Interviewer: What chemical problem does this site on the MerR family transcriptional regulator from Nocardiopsis pose?

Designer: Its mostly helical surface mixes arginines and histidines with small hydroxyl groups and hydrophobic patches. A binder has to cover the nonpolar parts while finding partners for the polar groups it shields from water. All structures and outcomes here are computed, not measured.

Interviewer: The target sequence is MKSSEANDGVRPADGRSGGELTIGELARSFGLATHVLRHWESVGVLVPARRSGGQRRYTDDQRCRVALVLRAQRAGMSLARIREALDAPDQQALRDLLSAHLDELARRMEQLREAMEMLEHSMACRHPNTVECPRARELLENTTAVCTGEAHTGGTGREKGPGPLRGAVSG

The starting minibinder, 74 residues long, is SEEEENAEDIKATVADMMKDPEIKEKMAANNGKITKEDVIAWLARSFLMTEEDARELFDKNYDDFTKEIDEYLQ

The two are predicted to dock like this:
């Protein structure tokens, strides 16, 4: 089995990022901790270009790979899903995976939109308790109920009860 | 020596975590203690990864993380 190692000995003569980087230099260029990149290698998302002198070496191809992975993570993709995308056997499998992720993002956007509407309504609503407001209830139940306020009594539940609940703390 | 470098990197990461205002607030609310889930959540947001990925990172480096956290809690 032949190894296609090419130690071209490129020096940073002109200070370009085209030279080889160590794992620490690569991590610093992206503001990452080095152990994060070691983890990416362990899960198969990053592979060094070669090893030299016992050190992993990285080129511009790996810098581009790191940038791509960071962008995918900002899109909410797990490393496992990113690895599946990198390992996709064909373009259709890749599109199917990305389409499923787009559907997930669309669902989260709708949930956030609904949350924003509820908060905006609460700021304009004259009810003292948001959960008693029919408009807030409508957003939670996805109905057409209107705000009537006085039909509900939950906001007057000042109670003779005990003090605040103590949280159970466990590690 | 890769193990020593990895441990030093984790030590630095824990030090940064202990400076985070949200972590300080959680510790103050929990008698100076921090839960595994709080650490995982911090890792996820600080390194832009899912909580699943952050949990895997933490579990793979459990001894180094817990050692450094315990040293801060003494």

Each candidate is compared with the parent, the best design so far. What does D53R, in the binder's fourth helix, do?

Designer: It is computed to be unfavorable. The binder's Asp53 rests against the target's Ser78 and Leu79 and hydrogen-bonds to the Leu79 backbone. With arginine, no reliable binding pose emerges. A long cation is probably a poor substitute for that short acceptor.

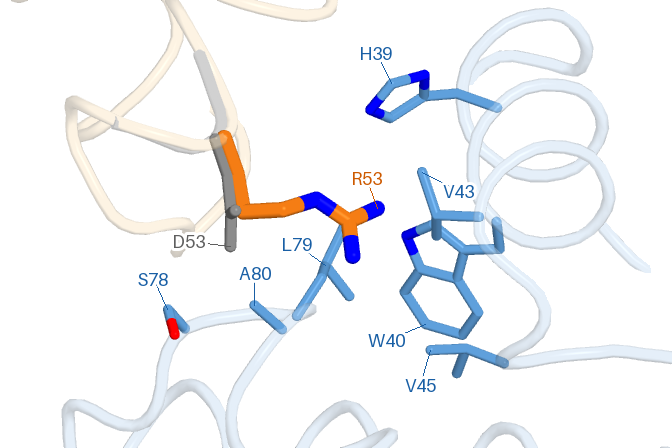
D53R overlaid on the parent's pose near Ser78 and Leu79, with the old side chain gray, the new one orange and target residues blue. Each close-up shows one of several predicted models, with close polar atoms joined by dashes; the description keeps to bonds found in a majority of the models.

Interviewer: And F47L, in the third helix?

Designer: The candidate is inferior by the score. Phe47 lies against the target's Leu32, Ala33 and Val36, whereas leucine leaves the placement uncertain. Keeping the side chain hydrophobic is not enough in this parent.

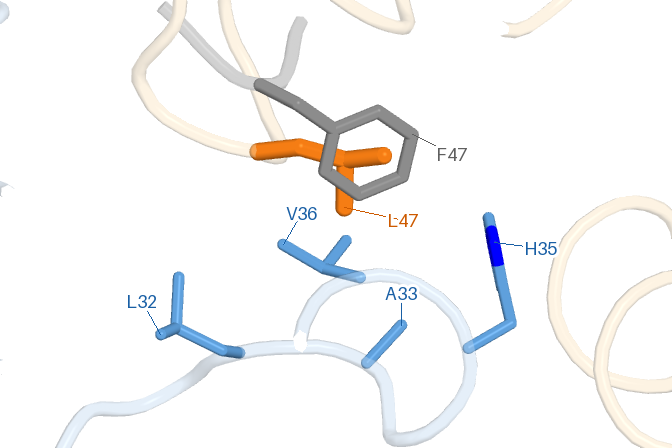
F47L beside the target's Leu32, Ala33 and Val36.

Interviewer: How does I10V fare in the first helix?

Designer: The predicted effect is negative. Ile10 leans on the ring of the target's His35, and the valine version has no dependable pose. Being one carbon shorter, valine may cover that ring less well.

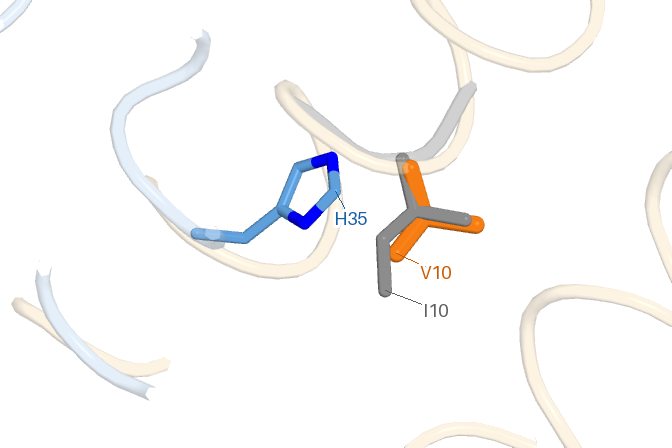
I10V overlaid on the parent's pose near the target's His35.

Interviewer: What about I10K?

Designer: That mutation is computed to be unfavorable, also without a trustworthy pose. Lysine has the length, but it brings a charge where isoleucine offers His35 a compact nonpolar surface.

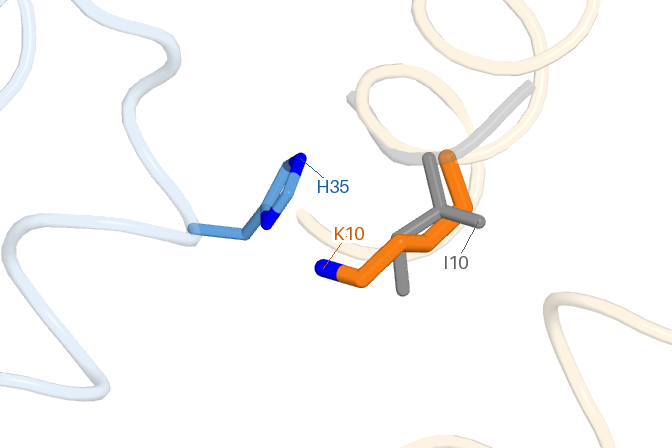
I10K superimposed on the parent's pose by the target's His35.

Interviewer: What happens with D53I and L57N together?

Designer: The pair is inferior by the score, and the complex becomes uncertain. Isoleucine cannot make Asp53's side-chain hydrogen bond, while asparagine replaces a leucine touching the target's His39. Either mutation could be responsible.

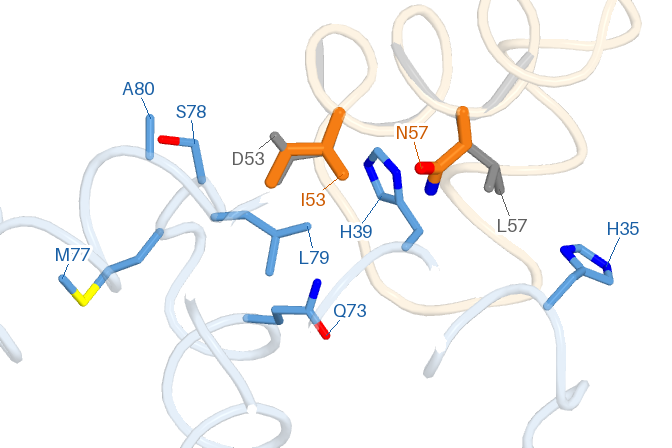
D53I and L57N overlaid on the parent's pose near the target's His39, Ser78 and Leu79.

Interviewer: And L48H, in the loop after the third helix?

Designer: The predicted effect is strongly positive, and this becomes the parent. Histidine sits against the target's Arg74 as leucine does, but the binder shifts. Its Asp9 trades a salt bridge with the target's Arg38 for hydrogen bonds to the side chain and backbone of Thr34, and its Glu2 now touches Arg38. A flat, polar ring may suit arginine better, though the contact changes appear elsewhere.

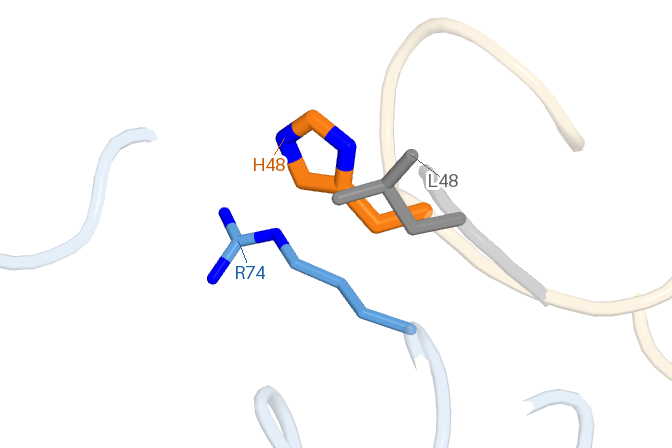
L48H beside the target's Arg74.

Interviewer: How does I10K do in this parent?

Designer: It is far inferior by the score. With Ile10 gone from His35, the binder again finds no convincing position, so His48 does not make lysine acceptable here.

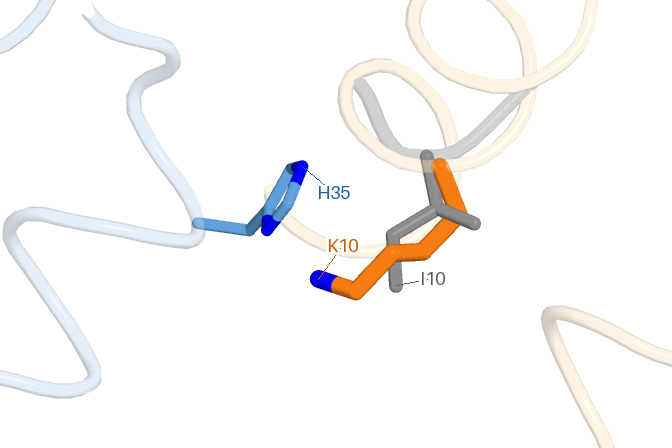
I10K overlaid on the His48 parent's pose near the target's His35.

Interviewer: What about E2D, near the N-terminus?

Designer: It is computed to be unfavorable. Aspartate keeps the salt bridge to the target's Arg56 but loses Glu2's contact with Arg38. New contacts from the binder's Asn6 and Lys60 do not compensate. Glutamate's extra reach seems useful among these arginines.

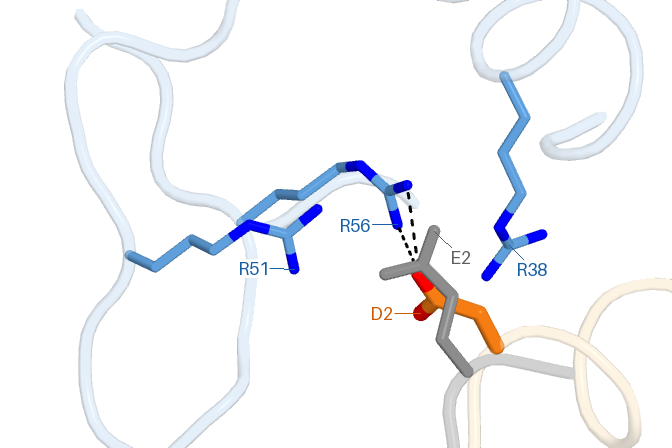
E2D among the target's Arg38, Arg51 and Arg56.

Interviewer: And R55A, in the fourth helix?

Designer: The predicted effect is neutral, so the parent stays. Arg55 only grazes the target's Arg166, and alanine makes no lasting contact. As the pose moves, the binder's Asn6 gains a hydrogen bond to Arg38 and Leu57 reaches His35 and Val36, while Asp9 stops leaning on His35.

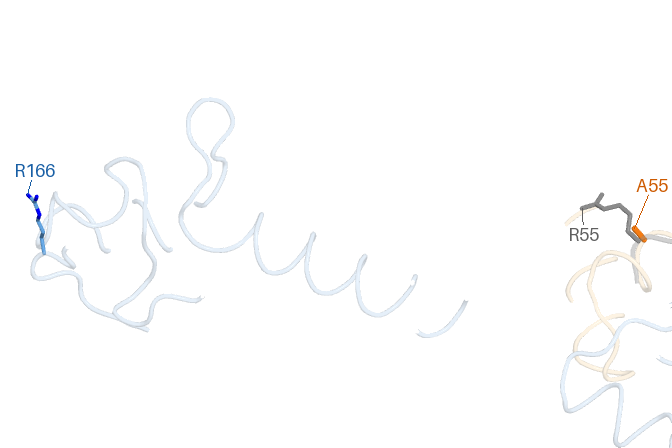
R55A near the target's Arg166.

Interviewer: What does K36L do in the third helix?

Designer: That candidate is markedly inferior by the score. Lys36 just brushes the target's Gly167, and leucine has no stable partner. The pose shifts with the same gains as in R55A, and the binder's Thr13 loses its packing against His35. These small changes do not explain so large a drop.

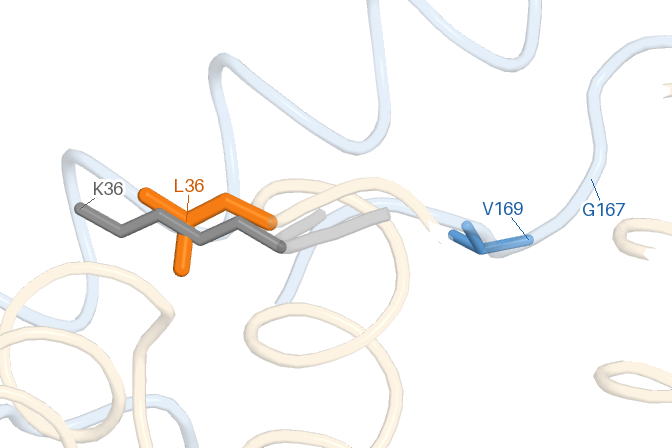
K36L near the target's Gly167 and Val169.

Interviewer: How about D9S, in the first helix?

Designer: It is computed to be favorable and is carried forward. Serine still touches the target's Thr34 and His35 and hydrogen-bonds to their backbone, though it gives up aspartate's contact with Ala33 and its bond to the Thr34 side chain. The binder resettles: Glu2 gains a salt bridge with Arg51, Asn6 meets His35 and Arg38, and Glu5 loses its bridge to Arg38. A small hydroxyl plausibly lets the helix seat better.

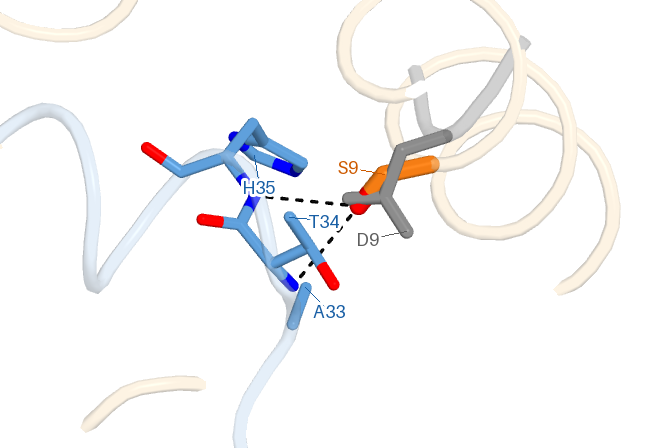
D9S against the target's Ala33, Thr34 and His35.

Interviewer: And K33E, in a binder loop?

Designer: It is level with the parent by the score and is not kept. Neither side chain makes sustained contact with the target, which may be why reversing the charge matters so little.

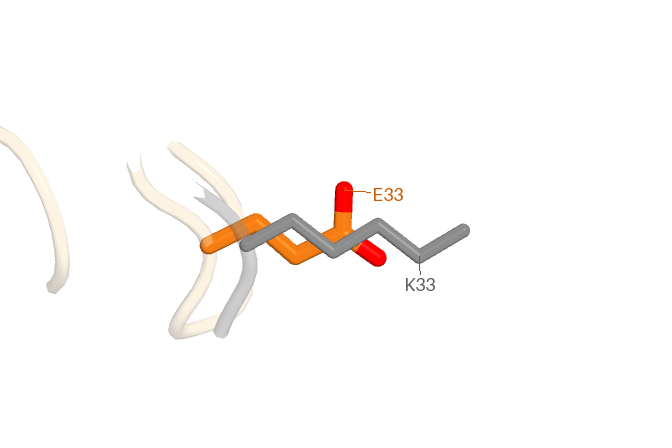
K33E, with no target residue close enough to draw.

Interviewer: What comes of D53W?

Designer: The predicted effect is negative. Tryptophan keeps touching Ser78 and Leu79, adds the target's Trp40, Val69, Gln73 and Ile82, and hydrogen-bonds to the backbone of Met77 instead of Leu79. The binder moves, bringing its His48 and Thr50 to Gln73 but breaking the Glu2 salt bridge with Arg38 and the Lys60 hydrogen bond to the target's Ser42. The broader contact apparently does not repay the polar links lost.

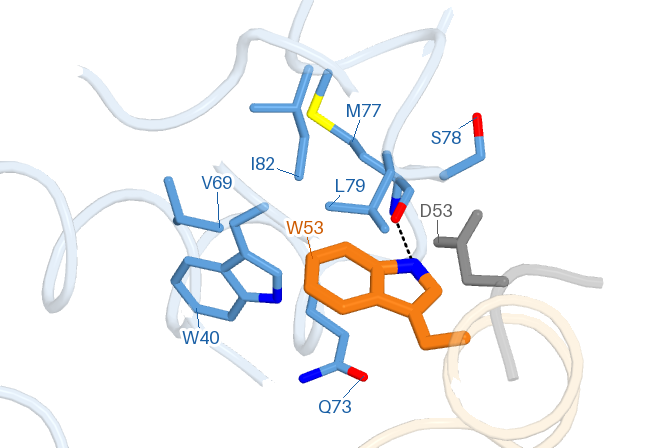
D53W among the target's Trp40, Gln73, Met77 and Leu79.

Interviewer: And D53V?

Designer: It is computed to be highly unfavorable. Valine touches only Leu79, losing both Ser78 and the backbone hydrogen bond. The binder's Glu2 and Lys60 also lose hydrogen bonds, to Arg38 and Ser42 respectively. This suggests that aspartate's grip on the backbone helps position the whole binder.

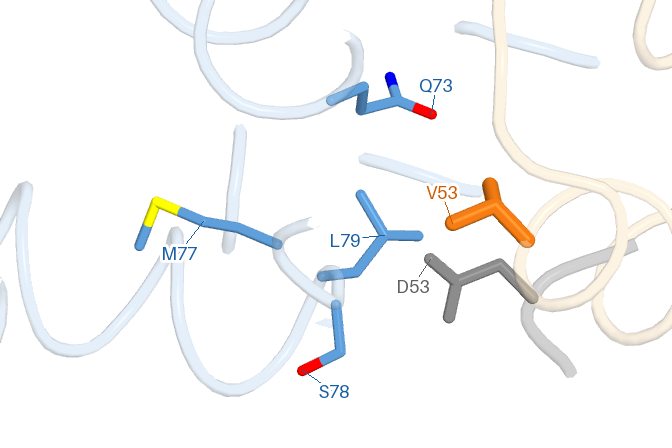
D53V beside the target's Ser78 and Leu79.

Interviewer: How does F47M compare?

Designer: It is computed to be roughly neutral, and the parent stands. Methionine keeps Val36 but lets go of Leu32 and Ala33. In the shifted pose, the binder's Phe58 reaches the target's Leu165 and Lys60 reaches His39. The phenyl ring looks dispensable in this parent, although F47L is unfavorable in the starting design.

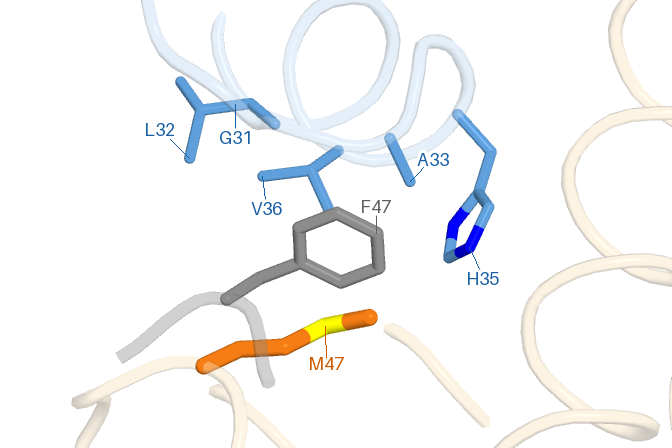
F47M near the target's Leu32, Ala33 and Val36.

Interviewer: What about F47R with K60M?

Designer: This candidate is superior by the score and becomes the parent. Arg47 makes no persistent target contact, abandoning phenylalanine's patch. Met60 exchanges lysine's hydrogen bond to Ser42 for packing against Arg38, His39 and Ser42. The pose shifts, Glu2 and Asn6 leave Arg38, and Glu2 gains the target's Ile23, Gln55 and Arg56 backbone. An uncharged chain may sit more comfortably beside Arg38, but neither mutation can be credited alone.

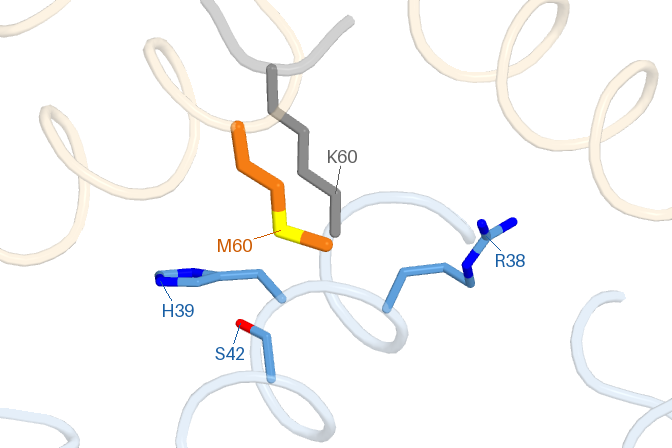
K60M against the target's Arg38, His39 and Ser42.

Interviewer: And D53H?

Designer: The predicted effect is strongly negative, with no credible pose. Histidine can form hydrogen bonds, but its bulkier, mostly neutral ring probably cannot reproduce aspartate's fit against Ser78 and the Leu79 backbone.

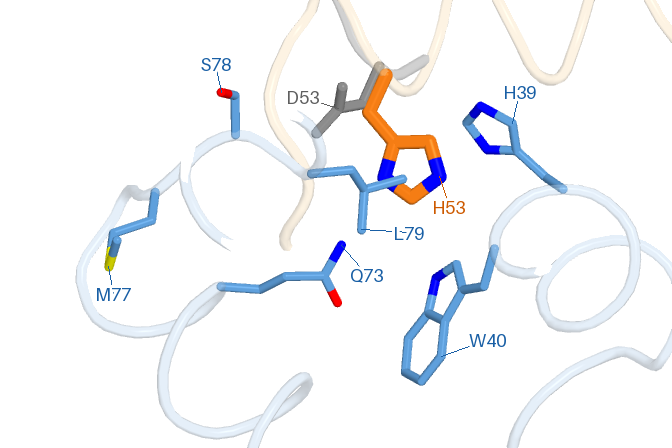
D53H overlaid on the parent's pose near the target's Met77, Ser78 and Leu79.

Interviewer: What does E56D do in the fourth helix?

Designer: The score is essentially unchanged, so the parent remains. Both acids touch the target's His39 and hydrogen-bond to it, so the shorter one appears to reach well enough.

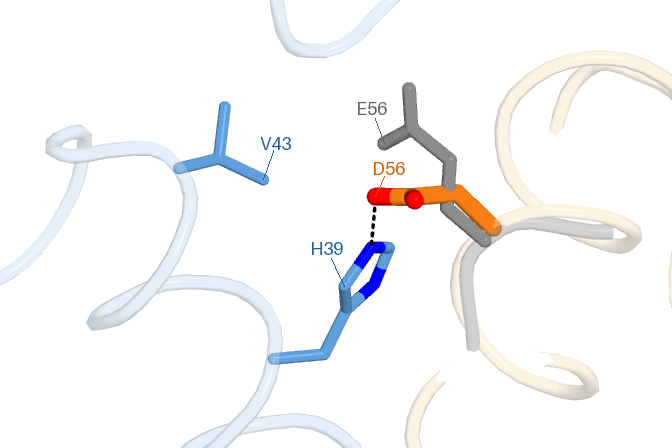
E56D near the target's His39 and Val43.

Interviewer: Which design comes out best overall?

Designer: The one carrying D9S, F47R, L48H and K60M. It is far superior to the start by the score, and its interface is predicted with confidence.

Its sequence is SEEEENAESIKATVADMMKDPEIKEKMAANNGKITKEDVIAWLARSRHMTEEDARELFDMNYDDFTKEIDEYLQ

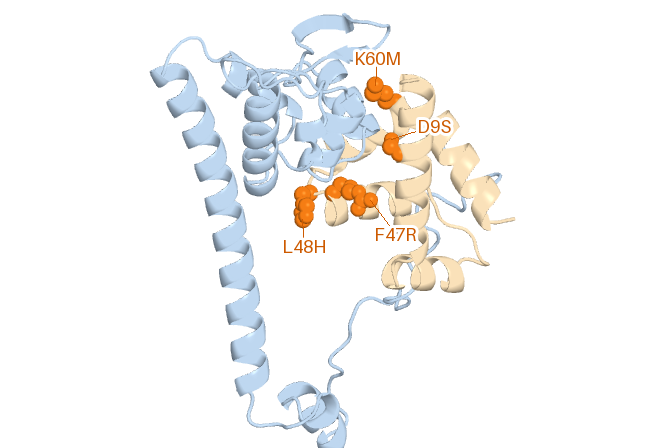
The final complex, with the target pale blue, the binder pale orange and side chains that differ from the start as orange spheres.

Interviewer: So what does this target want from a binder?

Designer: On the binder's first helix, the predictions favor a long acid at position 2 for the target's Arg51 and Arg56, a small hydroxyl at 9 for Thr34 and His35, and isoleucine at 10 against His35, which Asn6 also contacts. In the loop, they favor histidine over leucine at 48, beside Arg74.

On the fourth helix, they favor aspartate at 53, holding the Leu79 backbone, better than every replacement tried. Either acid serves at 56 for His39, and Leu57 covers His35, Val36 and His39. Methionine at 60 lies across Arg38, His39 and Ser42, though it is supported only together with Arg47.

They argue against shortening Glu2 or Ile10, putting lysine at 10, and trading Asp53 for bulk or hydrophobicity, even when that adds contacts. Leucine is disfavored at 47, at least in the starting design, and at 36, despite that position's slight contact with the target.